The target is the S-Ena type endospore appendage protein from Cohnella, possibly one domain of it: MDPGTRSPPVENASQLTEKECCGNFLIQENQTSPQLLWTMSPGLQAELTQVSLFNDTSSSGSIQMTIAGDRSSFVMQIEPGTTGTYTDRNIGSIHVALTGSKPGVAEGKYIVTAFFRLGERKSG

The starting design is a 72-residue minibinder: MSESEYEEFKSEIDELLKQTKDEEIKQILKLLQKRLERIKDRDDIYAHMRLQDIKSLLKTLREMMEEIKKEN

The site is mostly a face of beta strands. It offers the target's hydrophobic Leu48, Phe54, Ile111 and Phe115, polar Gln50, Ser52, Thr85 and Thr87, and acidic Glu18, Glu20 and Glu47, with Leu16, Arg89 and Arg117 on nearby loops. The binder meets it with helices 2 and 3.

Every structure and binding verdict here comes from computation, not measurement. Each mutant is made from, and compared with, the best design so far, initially the starting design.

Problem: Would Gln27Val with Thr60Gly strengthen the binder's grip?

Solution: No, the predicted grip is far weaker. On helix 2, Gln27 packs against the target's Gln15 and Leu16 and hydrogen bonds to the Leu16 backbone. On helix 3, Thr60 rests on the target's Thr87. Valine has no polar side chain and glycine no side chain at all, but the mutant cannot be placed reliably, and either substitution could be responsible.

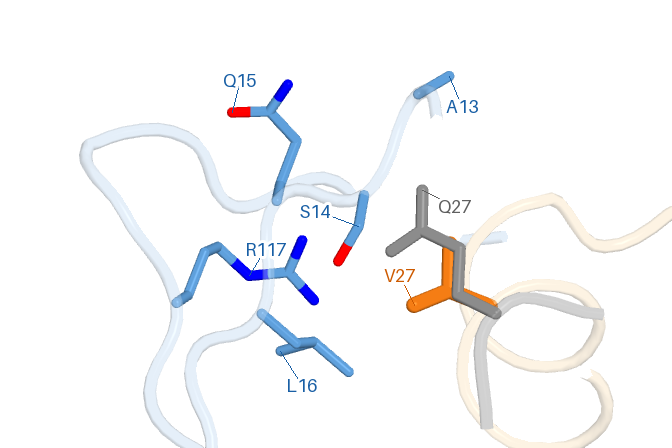
Gln27Val near the target's Gln15 and Leu16, with the old side chain gray, the new one orange and target residues blue. Dashes in these pictures mark polar contacts in a single prediction; the text counts only contacts that most of the models share.

Problem: How does Asp53Glu look for binding?

Solution: Poor; predicted binding deteriorates. Asp53, on helix 3, hydrogen bonds to the target's Ser52 and Thr85. Glutamate keeps the Ser52 bond and a backbone bond to Gln50, but loses Thr85 and presses against Ser52 and Ile111. The longer acid may crowd this spot.

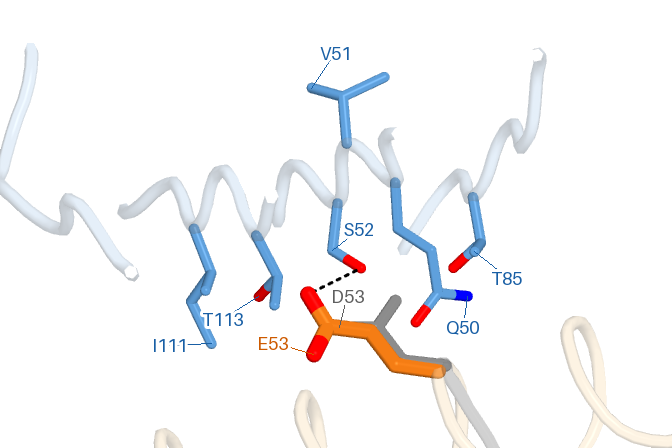
Asp53Glu among the target's Gln50, Ser52, Thr85 and Ile111.

Problem: What effect do Gln27Asn and Met49Ile have together?

Solution: Very unfavourable: modelled binding suffers badly, and no dependable complex emerges. Met49, on helix 3, lies across the target's Ser52 to Phe54 and Lys109 to Ile111. Branched isoleucine may fit there less well than flexible methionine, or asparagine may be too short to reach the target's Leu16 backbone.

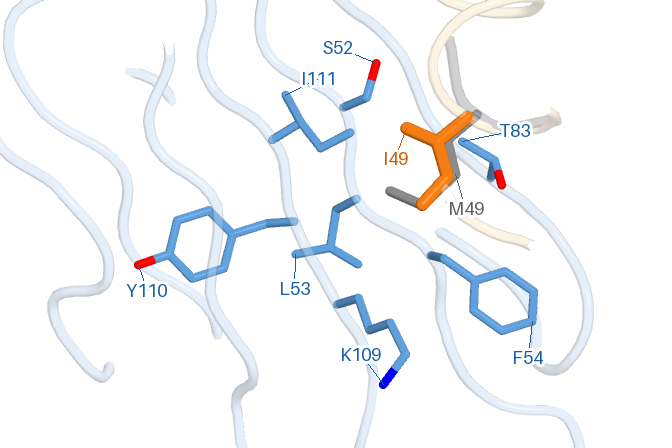
Met49Ile by the target's Ser52, Phe54, Lys109 and Ile111.

Problem: What is the binding outcome of Arg38Tyr with Leu57Tyr?

Solution: Severely impaired predicted binding, with the binder's placement uncertain. Arg38, on helix 2, forms a salt bridge with the target's Glu18, which neutral tyrosine cannot do. Leu57, on helix 3, packs against the target's Gln50 and Phe115, where a ring would need more room.

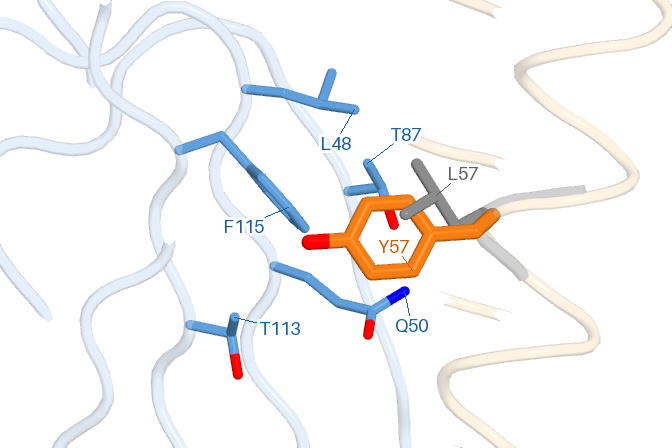
Leu57Tyr near the target's Gln50, Thr87 and Phe115.

Problem: Quick sanity check on Ser56Leu: gain, loss, or wash?

Solution: A large predicted loss. Ser56, on helix 3, hydrogen bonds to the target's Thr87. Leucine removes the hydroxyl and adds bulk against a polar strand, which may be why the mutant finds no convincing fit.

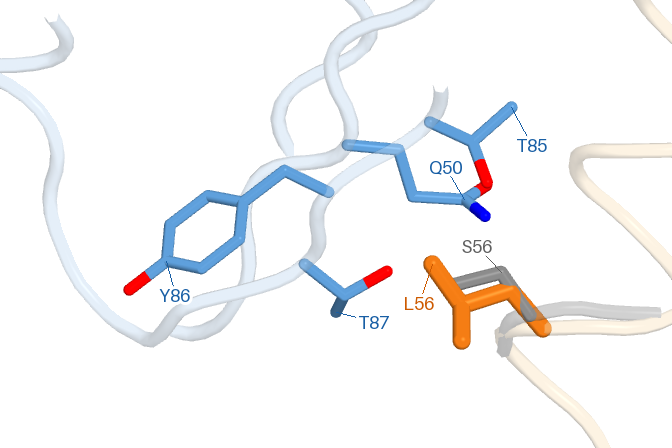
Ser56Leu beside the target's Thr85, Tyr86 and Thr87.

Problem: Would you expect Asp53Glu with Leu57Phe to help the binder engage?

Solution: No, the pair is predicted to hinder engagement greatly, leaving no trustworthy structure. Both substitutions enlarge side chains that touch the target's Gln50. Glutamate alone does less harm, so phenylalanine probably adds to the trouble.

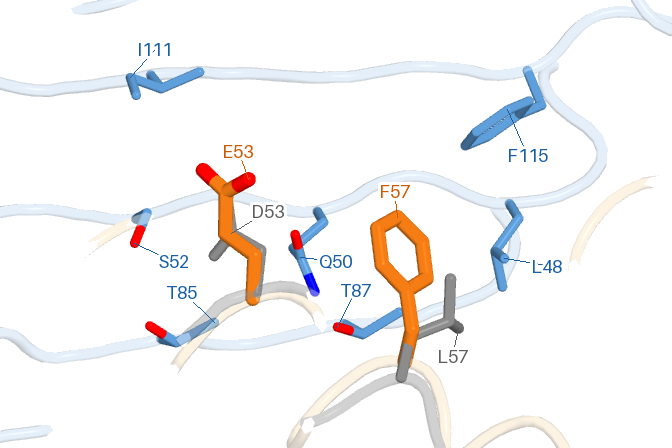
Asp53Glu and Leu57Phe with the target's Gln50, Ser52 and Phe115.

Problem: Would Gln52Ser tighten the binder's hold?

Solution: No, predicted binding stays roughly where it was. The binder's Gln52, on helix 3, only grazes the target's Thr83 and Thr85. Serine gains a hydrogen bond to Thr85, but Met49 loses contact with the target's Ser52, and Leu57 with its Gln50. These changes may cancel, and the substitution is not kept.

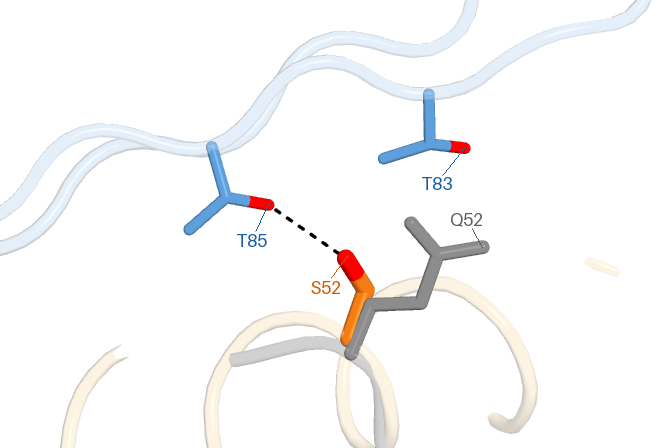
Gln52Ser next to the target's Thr83 and Thr85.

Problem: How do Arg38Asn and Leu57Tyr look together?

Solution: Very poor; computed binding falls sharply, with no reliable docked arrangement. Asparagine cannot replace the salt bridge to the target's Glu18. However, both mutants at position 38 also carry Tyr57, so neither shows what that bridge is worth.

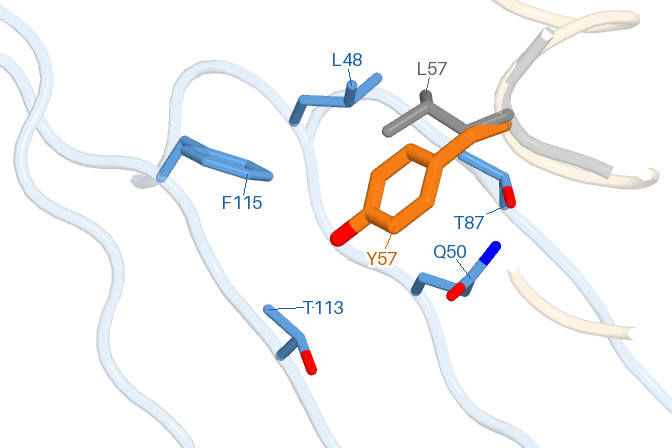
Leu57Tyr among the target's Leu48, Gln50 and Phe115.

Problem: What effect does Leu57Trp have on binding?

Solution: Strongly unfavourable: predicted binding suffers, and the complex is poorly defined. Tryptophan might seem a natural partner for the target's Phe115, but the space leucine occupies between that ring and Gln50 is probably too small.

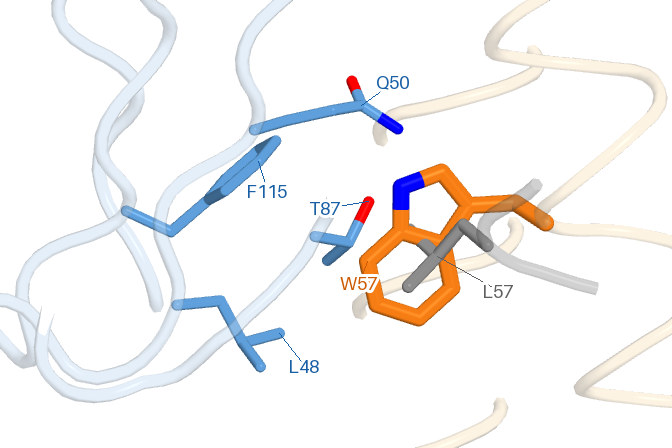
Leu57Trp facing the target's Gln50, Thr87 and Phe115.

Problem: What is the binding outcome of Gln27Ile?

Solution: Impaired binding, by prediction. Isoleucine still packs on the target's Leu16, but loses the Gln15 contact and cannot hydrogen bond to the Leu16 backbone. The binder's Arg35 gains a salt bridge to the target's Glu20, apparently too little to compensate.

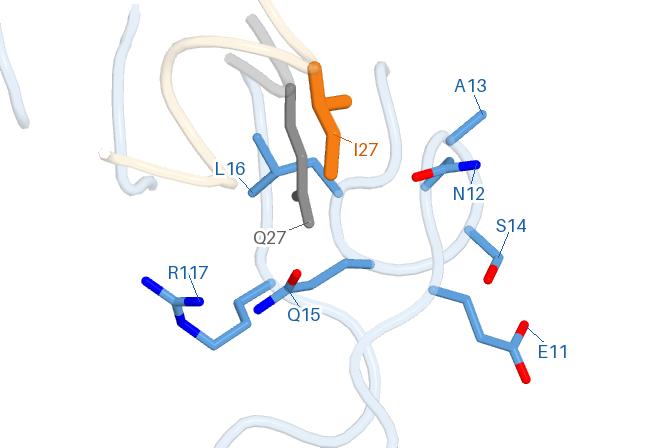
Gln27Ile along the target's Ser14, Gln15 and Leu16.

Problem: Is Ile28Arg a gain, a loss, or a wash?

Solution: A heavy predicted loss, with no settled position for the binder. Ile28, on helix 2, makes a hydrophobic contact with the target's Leu16. A long, charged arginine is probably hard to accommodate against so greasy a surface.

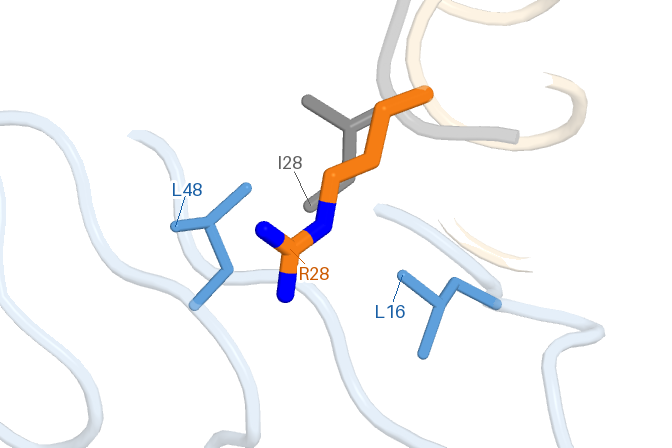
Ile28Arg near the target's Leu16 and Leu48.

Problem: Should Leu57Tyr on its own help the binder engage?

Solution: No, it is expected to hinder engagement severely, and no credible complex forms in the model. As with tryptophan, crowding near the target's Gln50 and Phe115 is the likely cause. Tyrosine alone could therefore account for both results involving Arg38.

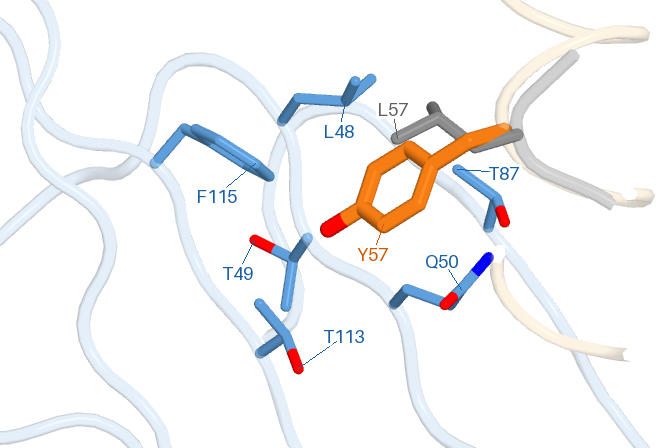
Leu57Tyr with the target's Gln50, Thr113 and Phe115.

Problem: Would His48Asp strengthen the grip?

Solution: Yes, it strengthens predicted binding greatly, giving a new best design so far. Neither side chain at this helix 3 position makes steady contact with the target. Elsewhere, the binder's Glu24 gains a salt bridge to the target's Arg89, Ile28 reaches Phe115, and Ile45 gains a backbone hydrogen bond with Lys109. Packing against the target's Gln15, Phe54 and Ile111 is reduced. The binder may sit slightly differently, but the contacts do not explain why.

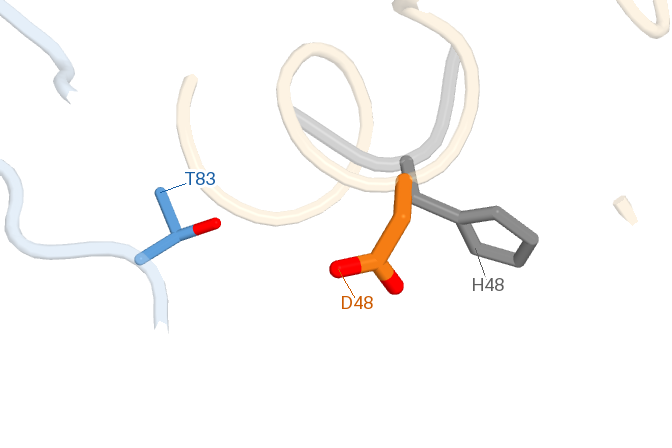
His48Asp with the target's Thr83.

Problem: With Asp48 in place, how does Asp53Gly look?

Solution: Promising: predicted binding improves, and glycine is carried forward. It gives up the hydrogen bond to the target's Ser52 but keeps the backbone bond to Gln50. The binder gains packing against the target's Gln15, Leu16 and Phe54, while losing the new Arg89 and Lys109 bonds and Leu31's contact with Leu16. Since the larger glutamate fares worse, removing bulk or partly buried charge may let helix 3 sit more comfortably.

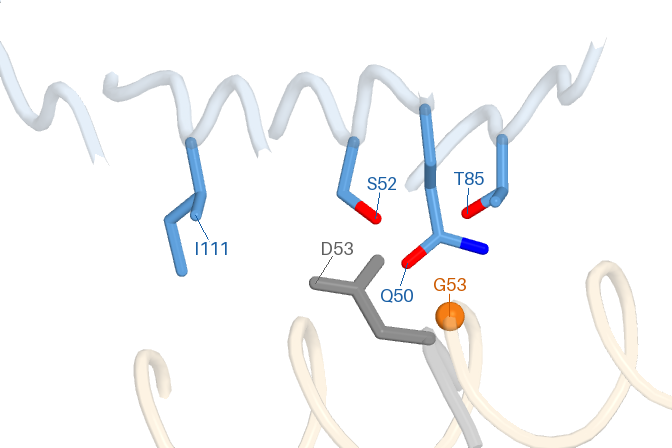
Asp53Gly opposite the target's Gln50, Ser52 and Thr85.

Problem: What effect does Gln27Ile have now that the binder carries Asp48 and Gly53?

Solution: Very unfavourable: modelled binding drops steeply. Here Gln27 hydrogen bonds to the backbone of both Ser14 and Leu16 on the target and packs on Gln15 and Leu16. Isoleucine merely brushes this loop, and the binder's Arg35 loses its bond to the target's Gln50. Glutamine's reach and amide seem important for holding the loop.

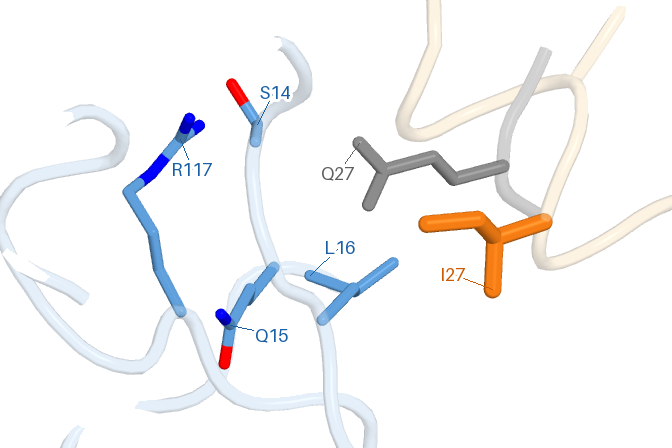
Gln27Ile beside the target's Ser14, Leu16 and Arg117.

Problem: What is the binding outcome of Gly53Ala with Leu61Pro?

Solution: Greatly impaired predicted binding. Alanine keeps the backbone bond to the target's Gln50, while proline loses Leu61's faint contact with the target's Leu48. Helix 2 gains packing on Leu48 but loses some on Gln15, Leu16 and Phe115. Proline could distort helix 3, or alanine's methyl could crowd the strands; this pair cannot separate the two.

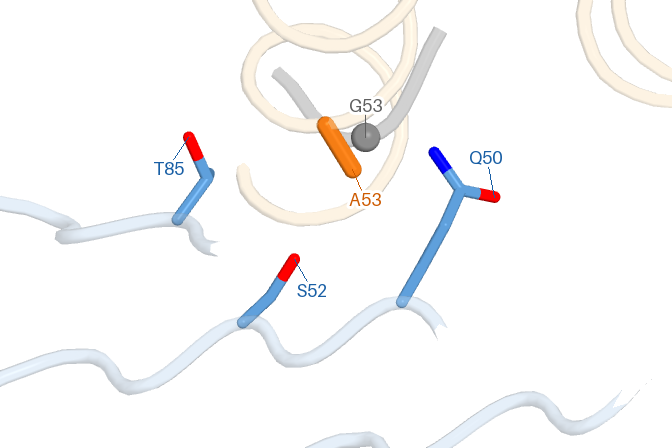
Gly53Ala by the target's Gln50, Ser52 and Thr85.

Problem: Glu24Thr with Leu57Ser: gain, loss, or wash?

Solution: A predicted gain, and both are kept. Glu24, on helix 2, forms a salt bridge with the target's Arg117 but lies near the like-charged Glu47. Threonine packs on Glu47 and hydrogen bonds to Arg117. Ser57 trades leucine's packing for a hydrogen bond to the target's Gln50 and a backbone bond with Thr87. The binder's Ser56 also gains a bond to the Thr87 backbone, though Gln27 loses some loop contacts. Relieved repulsion and a closer polar fit are both plausible, and neither substitution can take sole credit.

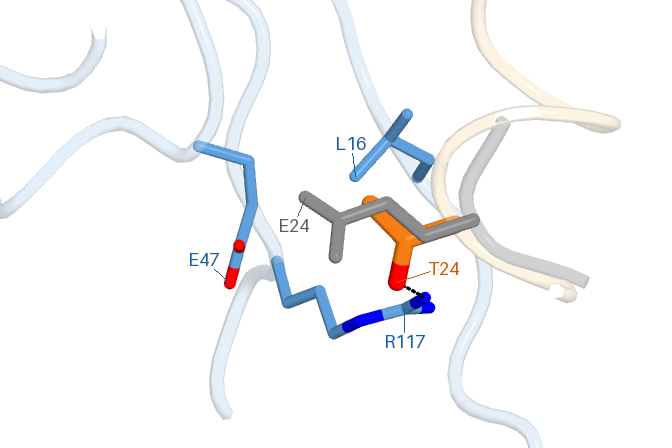
Glu24Thr among the target's Leu16, Glu47 and Arg117.

The best design overall carries Glu24Thr, His48Asp, Asp53Gly and Leu57Ser. It has a confidently modelled interface and is predicted to bind far better than the start: MSESEYEEFKSEIDELLKQTKDETIKQILKLLQKRLERIKDRDDIYADMRLQGIKSSLKTLREMMEEIKKEN

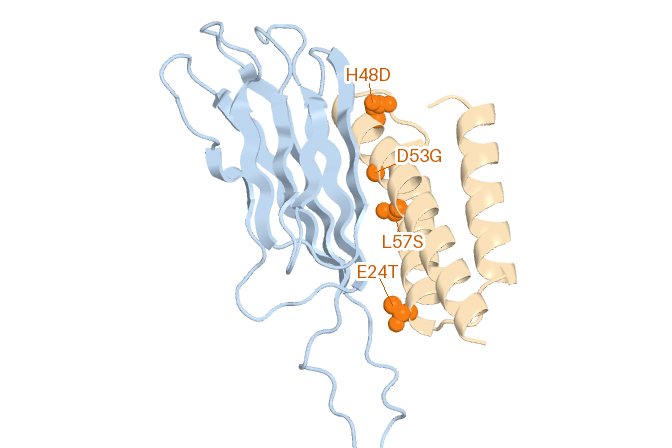
The final complex, with the target pale blue, the binder pale orange and side chains that differ from the start as orange spheres.

For this target, the predictions favor small side chains where helix 3 crosses the target's Gln50 and Thr87: glycine at binder position 53, serine at 56, and serine at 57 alongside threonine at 24. They also favor Asp48, for unclear reasons, and Gln27 to bond with the target's Leu16 backbone.

Hydrophobic packing surrounds these polar contacts. The binder's Ile28 and Leu31 cover the target's Leu16 and Phe115, while Ile45 and Met49 cover Phe54 and Lys109, with Met49 also reaching Ile111. The binder's Arg35 and Arg50 pair with the target's Glu18 and Glu20 patch, and Glu67 with its Arg89. Of these binder residues, only Ile28 is tested by itself.

The predictions argue against aromatic rings at binder position 57, leucine at 56, a longer acid at 53, arginine at 28, and any replacement at 27 that cannot hydrogen bond to the loop.